# Reading the interface of a bromodomain minibinder

The binder covers a mostly helical surface of a bromodomain-containing protein from Neocallimastigaceae, where methionine, leucine and isoleucine side chains lie among charged residues and adjoining loops. It is a 76-residue minibinder that meets this surface with two helices.

Target sequence: MIWNDIANHRYGPVFLNPVKVEDAPDYYDIIKKPMDLNSIKQRVKDGIITNTIEFHRDVMLMCTNSLMYNQEDSEVYPMALEMKEHADHEIKNLRMYENRRQQRNTTTSKQPSAGTVRRRISVNSTHEDK

Starting binder sequence: NIEELKKEIERLKRLIKKIIRVKKNAEGFYDWQLEQFGESGGRLIRDAIINAERVKKKVIKRLKEVEEELREAEAQ

Predicted complex (target, then binder):
Amino acid sequence: MIWNDIANHRYGPVFLNPVKVEDAPDYYDIIKKPMDLNSIKQRVKDGIITNTIEFHRDVMLMCTNSLMYNQEDSEVYPMALEMKEHADHEIKNLRMYENRRQQRNTTTSKQPSAGTVRRRISVNSTHEDK
Amino acid sequence: NIEELKKEIERLKRLIKKIIRVKKNAEGFYDWQLEQFGESGGRLIRDAIINAERVKKKVIKRLKEVEEELREAEAQ
Repeated sequence: MIWNDIANHRYGPVFLNPVKVEDAPDYYDIIKKPMDLNSIKQRVKDGIITNTIEFHRDVMLMCTNSLMYNQEDSEVYPMALEMKEHADHEIKNLRMYENRRQQRNTTTSKQPSAGTVRRRISVNSTHEDK
Repeated sequence: NIEELKKEIERLKRLIKKIIRVKKNAEGFYDWQLEQFGESGGRLIRDAIINAERVKKKVIKRLKEVEEELREAEAQ
């Protein structure tokens, strides 16, 4: 599960839960679309996040919120930058894999594979192919 | 009192600096978010920029009010 790869990063605990108001009293005035790893997990379970692109967007929103809110010389800013780079890399790799699988399936369905040894398709789908 | 007003002025000035920084950082992410996620990604950042500007204006207004209160208190 790609979520586990992100949460198990060394800075994953920083982003696991929502920002506490006592830690940053102005946070929710400034950041109107907060996001954290546990909220993302719940949004997947609830069917709000339904594909890898939506997952990617929400993870990047989580990281970008931190990079917008914290100044560059703060302790959290470099942690958020490293998390953004890590998560972006991992999720982009998954999207590339999914795209190759979809493209290969599309290419396979366009090729005249009837002449190759794909008997299950040629024989069992004769009702539709004829 | 005067000391409380001075402390509030410094707090508001620090908050304004933070909001300016937030807006600048958000502006830096707009093109990337738009490229990665289209309008939905761009809108997220644009709304953050608009909100940061709205909050900054409110804090500046409050700062001017507190500065006037301080001037009045010092004139007594």

All structures and outcomes here are model predictions, untested by experiment. Each design mutates the incumbent, the best design so far, and its mutations carry forward only if it outperforms that incumbent.

## Both helices around target Asp26, Ile30 and Met68

Q: What happens when binder helix 1 takes two mutations, leucine 15 to phenylalanine and valine 22 to proline?

A: The design underperforms the starting binder in silico by a wide margin. Originally, Leu15 rests against target Asp26, and Val22 against target Ile30 and Met68, but the mutant cannot be placed reliably on the target. Proline lacks a backbone amide hydrogen and may disrupt the helix, although the effects of the two mutations cannot be separated.

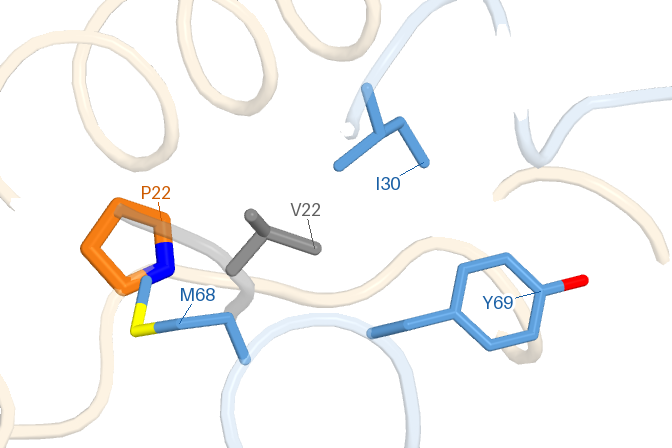
Valine 22 to proline, with the old side chain in gray, the new one in orange, and target Ile30, Met68 and Tyr69 in blue. In every panel, a dashed line is a polar contact in that particular model; the discussion ignores those that don't recur across predictions.

Q: How does asparagine 25 to glycine, in helix 1, fare together with asparagine 51 to glutamate, in helix 2?

A: This pair severely underperforms in silico. Binder Asn25 normally hydrogen-bonds to the target backbone at Leu67 and Met68, and Asn51 does so at Asp29 and Ile30. With both replaced, no dependable binding arrangement emerges. Glycine may loosen the helix, and glutamate may repel target Asp29, so either could contribute.

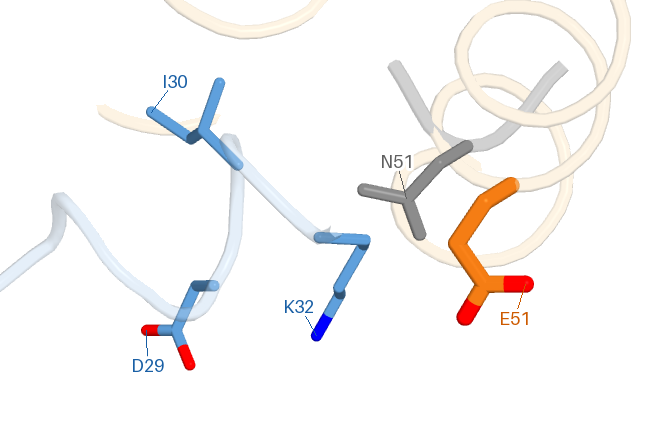
Asparagine 51 to glutamate, beside target Asp29, Ile30 and Lys32.

Q: What does leucine 15 to valine do on its own?

A: It greatly underperforms in silico. The shorter side chain only grazes target Asp26, and a new contact between binder Val55 and target Asp29 does not compensate. Leucine's reach appears to matter.

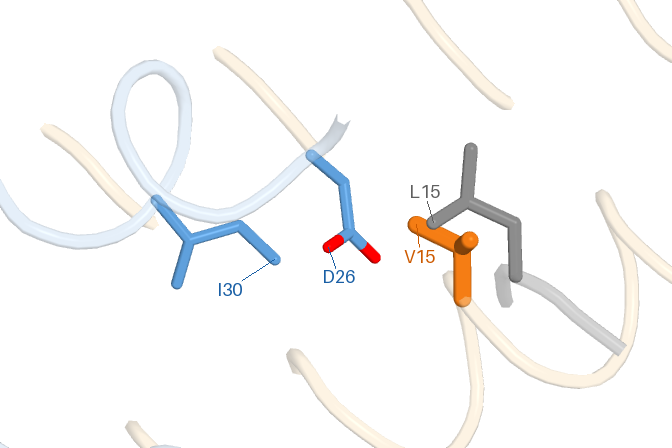
Leucine 15 to valine, near target Asp26 and Ile30.

Q: What follows from asparagine 51 to phenylalanine plus alanine 52 to leucine, both in helix 2?

A: The design outperforms the starting binder in silico and becomes the incumbent. Phe51 trades hydrogen bonds to the target backbone for packing against Asp29, Ile30 and Lys32, while Leu52 reaches target Ile30 where alanine had no lasting contact. Elsewhere, binder Asp47 now meets target Lys32, and binder Arg54 no longer sits near that like charge. Better burial of Ile30 plausibly helps, but neither mutation can be credited alone.

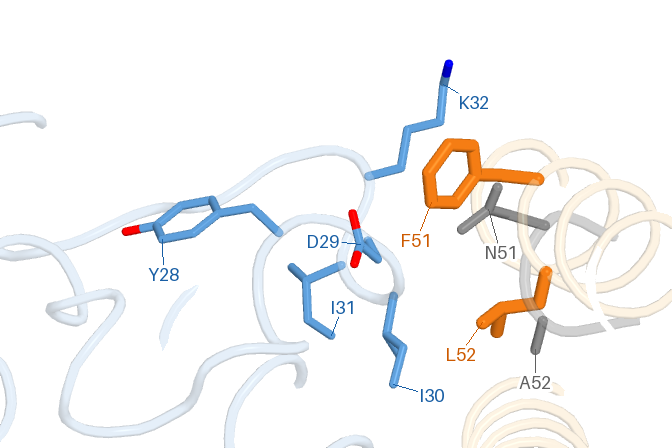
Asparagine 51 to phenylalanine and alanine 52 to leucine, with target residues Tyr28 through Lys32.

## The target's helical face and its flanks

Q: With Phe51 and Leu52 in place, how does leucine 44 to methionine in helix 2 compare?

A: In silico, it underperforms heavily. Leu44 lies against target Lys33, Arg57 and Leu61, whereas methionine keeps only the last two. Binder Asp47 also loses touch with target Lys32. Branched leucine probably fills this space better than a flexible, unbranched chain.

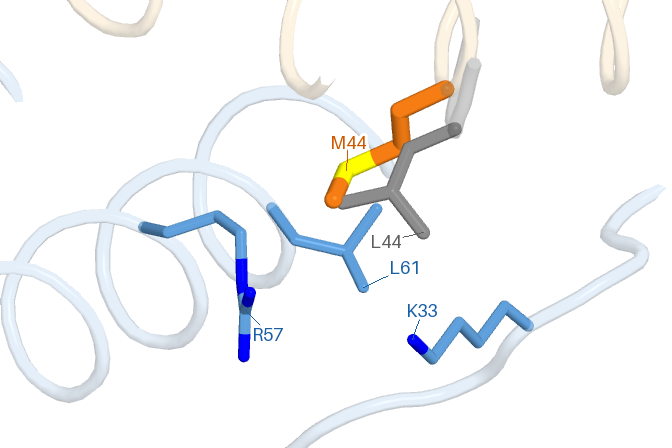
Leucine 44 to methionine, among target Lys33, Arg57 and Leu61.

Q: What is the effect of leucine 15 to isoleucine in helix 1?

A: The design underperforms in silico. Leu15 contacts target Asp26 and Ile30 in this incumbent, and isoleucine holds neither steadily. Like valine, it branches next to the backbone, which suggests that shape matters here as well as hydrophobicity.

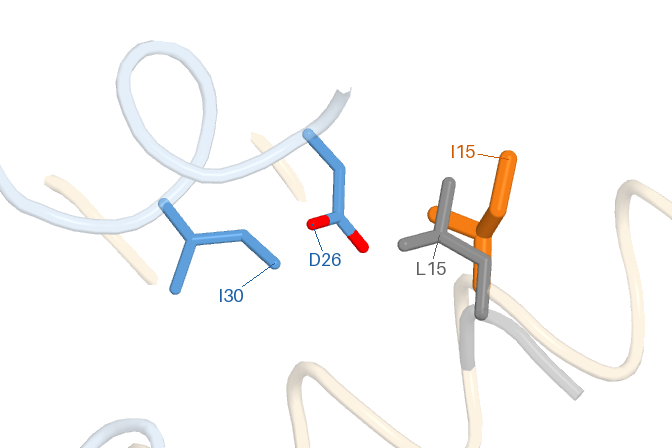
Leucine 15 to isoleucine, near target Asp26 and Ile30.

Q: Further along helix 1, what comes of phenylalanine 29 to arginine?

A: The mutant underperforms by a large margin in silico. The ring covers target Thr64, Leu67 and Met68, while arginine retains only Leu67 and adds a hydrogen bond to target Tyr77. That bond seems a poor exchange for broad, largely nonpolar packing.

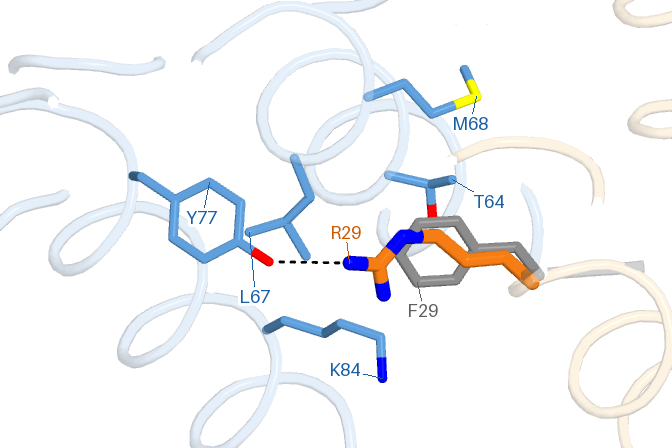
Phenylalanine 29 to arginine, with target Thr64, Leu67, Met68, Tyr77 and Lys84.

Q: How does the binder respond to lysine 18 to alanine in helix 1?

A: It sharply underperforms the incumbent in silico. Lys18 forms a salt bridge with target Asp26 and leans on target Ile30, both of which alanine scarcely reaches. Losing the charge and the long aliphatic chain together likely explains the drop.

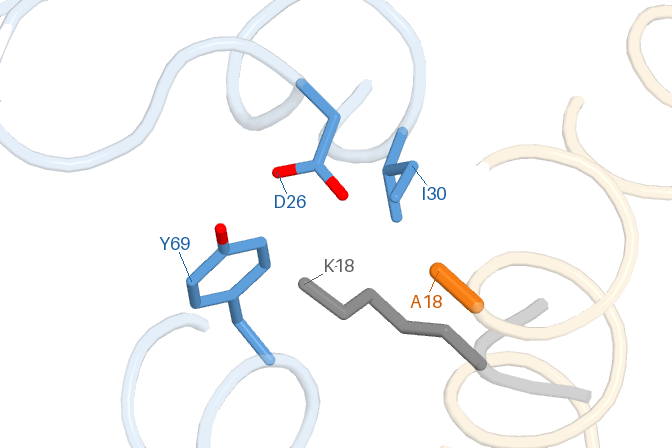
Lysine 18 to alanine, beside target Asp26, Ile30 and Tyr69.

Q: One helical turn away, what does valine 22 to isoleucine do?

A: This design greatly underperforms in silico. Isoleucine keeps valine's contacts with target Ile30 and Met68 and adds Tyr69, so the contacts alone do not explain the result.

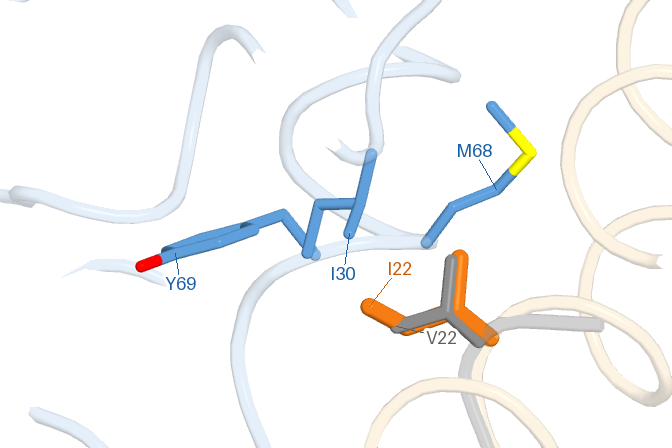
Valine 22 to isoleucine, with target Ile30, Met68 and Tyr69.

Q: And what of isoleucine 45 to valine in helix 2?

A: It underperforms in silico, and the gap is large. Ile45 only brushes target Thr64, and valine makes no persistent contact. Binder Trp32 also loses target Asp88, and binder Leu44 loses target Leu61, so Ile45 may act indirectly by supporting other interface side chains.

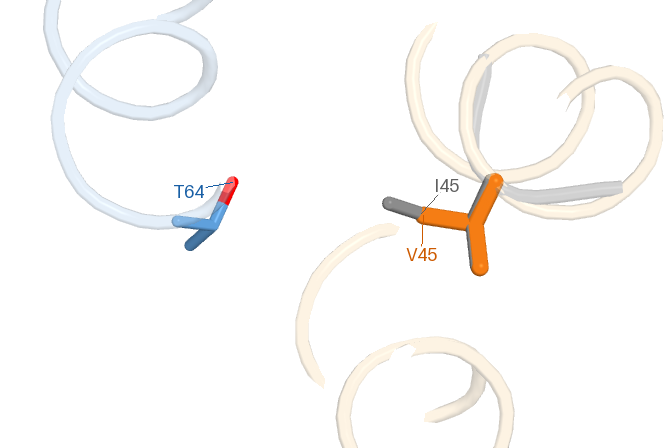
Isoleucine 45 to valine, near target Thr64.

## The target loops bearing Glu72 and Lys32

Q: How does asparagine 25 to lysine in helix 1 fare?

A: It outperforms the incumbent in silico, so Lys25 carries forward with Phe51 and Leu52. Asparagine hydrogen-bonds to the backbone of target Met68. Lysine still lies against Met68, but bonds to the backbone of target Leu67 and Asn70 and forms a salt bridge with Glu72. Its length and charge appear to suit this loop, outweighing lost contacts from binder Ala26 and Trp32.

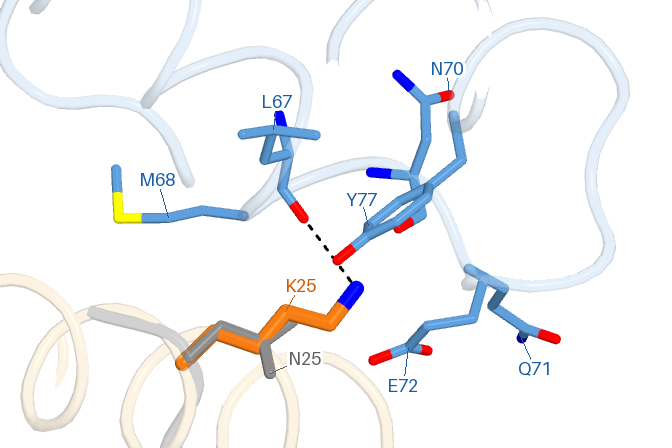
Asparagine 25 to lysine, with target Leu67, Met68, Asn70, Gln71, Glu72 and Tyr77.

Q: What happens with aspartate 47 to asparagine in helix 2?

A: The design roughly matches the incumbent in silico and is not kept. Contact with target Lys32 fades, while binder Ser40 gains a hydrogen bond to target Arg57. The negative charge at position 47 seems dispensable.

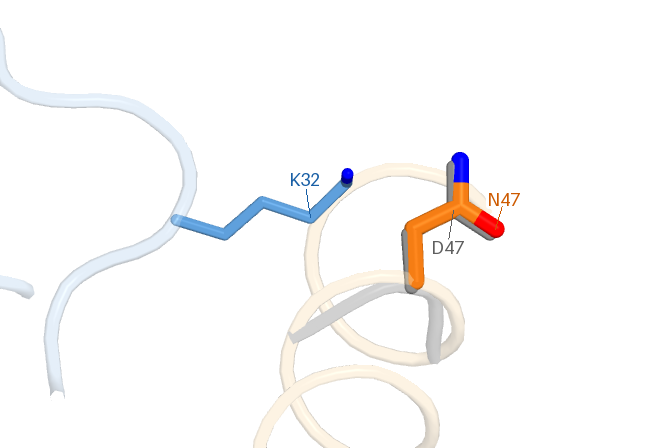
Aspartate 47 to asparagine, beside target Lys32.

Q: At the next position, what does alanine 48 to serine bring?

A: Performance in silico is about level, and Ala48 stays. Either side chain only skims target Lys32, which may be why a small hydroxyl is tolerated. The bond from binder Ser40 to target Arg57 appears here too.

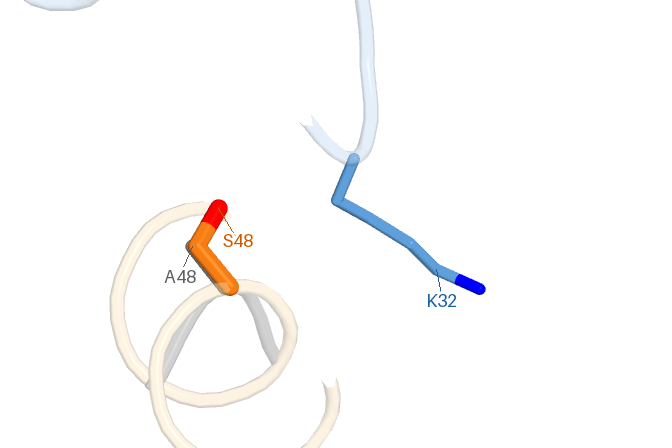
Alanine 48 to serine, beside target Lys32.

## The surface spanning target Ile30, Thr64 and Met68

Q: What results from combining valine 22 to leucine in helix 1 with isoleucine 45 to arginine in helix 2?

A: The combination drastically underperforms in silico. The incumbent has Val22 against target Ile30 and Met68 and Ile45 close to target Thr64, but the mutant's position on the target is too uncertain to assign contacts. Leucine may fit poorly, or arginine may bring charge into a nonpolar space. This design cannot distinguish the two.

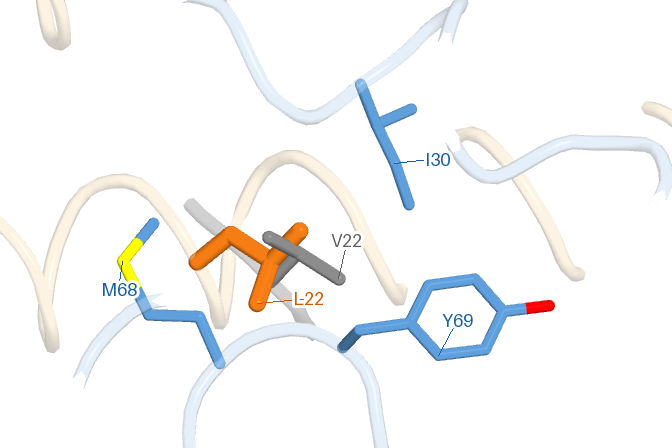
Valine 22 to leucine, with target Ile30, Met68 and Tyr69.

Q: How does isoleucine 19 to valine in helix 1 compare?

A: It performs on a par with the incumbent in silico, so Ile19 remains. Both residues make only glancing contact with target Ile30, suggesting that the missing carbon matters little. Binder Ser40 again bonds to target Arg57 without evident benefit.

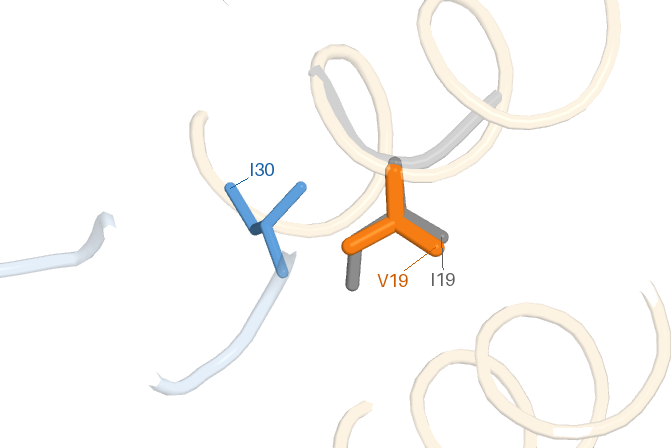
Isoleucine 19 to valine, near target Ile30.

Q: What is the effect of glutamine 33 to phenylalanine in helix 1?

A: This design outperforms the incumbent in silico and replaces it. Glutamine hydrogen-bonds to target Thr64, whereas the ring spreads over target Met60, Leu61 and Thr64. Covering this largely nonpolar patch probably outweighs the lost bond. Binder Ser40 gains its bond to target Arg57, while binder Trp32 and Asp47 lose touch with target Lys84 and Lys32, respectively.

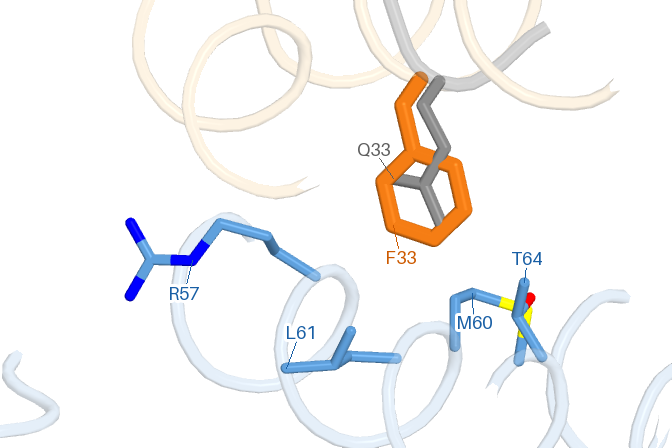
Glutamine 33 to phenylalanine, with target Arg57, Met60, Leu61 and Thr64.

Q: With Phe33 in place, what does valine 22 to phenylalanine do?

A: It underperforms in silico, and Val22 stays. Like isoleucine, the ring keeps target Ile30 and Met68 and adds Tyr69. The site may prefer valine's compact shape, although bulk cannot be the whole explanation, since the smaller isoleucine costs more against its own incumbent.

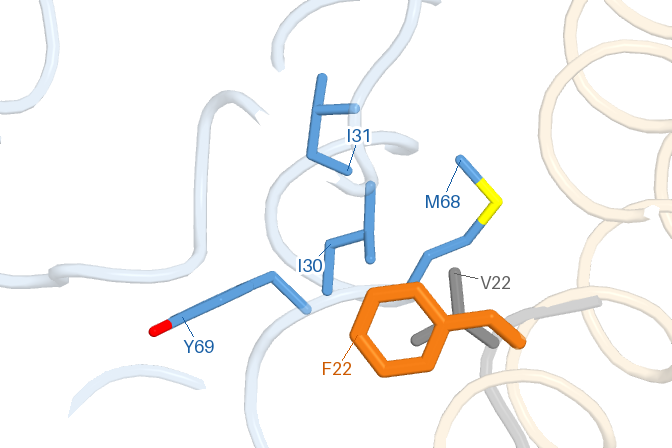
Valine 22 to phenylalanine, with target Ile30, Ile31, Met68 and Tyr69.

## The whole interface

The best design combines asparagine 25 to lysine, glutamine 33 to phenylalanine, asparagine 51 to phenylalanine and alanine 52 to leucine. It far outperforms the starting binder in silico, and its interface is predicted with confidence.

Final binder sequence: NIEELKKEIERLKRLIKKIIRVKKKAEGFYDWFLEQFGESGGRLIRDAIIFLERVKKKVIKRLKEVEEELREAEAQ

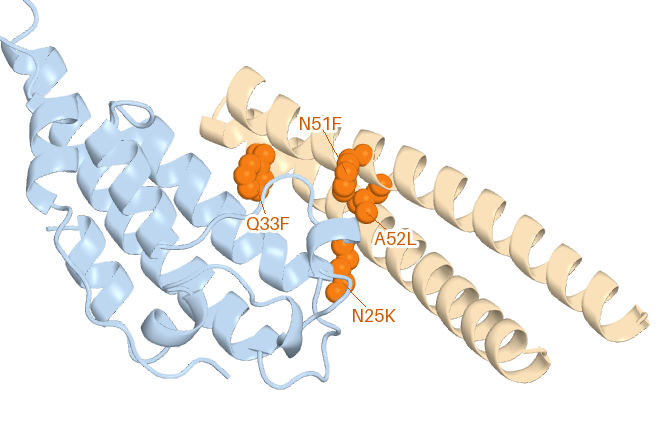
The final complex, with the target in pale blue, the binder in pale orange, and side chains that differ from the start as orange spheres.

The predictions favor broad nonpolar coverage of the target's helical face. Binder Phe29, Trp32, Phe33 and Phe37, helped by Leu44, together cover target Met60, Leu61, Thr64, Leu67 and Met68. Target Ile30 anchors a second cluster, made of binder Leu15, a compact Val22 and the larger hydrophobic pair Phe51 and Leu52. Beside these patches, the predictions favor long, positive side chains, with binder Lys18 pairing with target Asp26 and binder Lys25 with target Glu72.

Conservative mutations at binder positions 19, 47 and 48 make little computed difference. The predictions argue against arginine at 29, trimming Lys18 or Ile45, enlarging Val22, and exchanging Leu15 or Leu44 for similar hydrophobic residues. Proline and glycine within helix 1 also look risky, though each appears only alongside another mutation. On this surface, side-chain fit seems to count for more than simply adding contacts.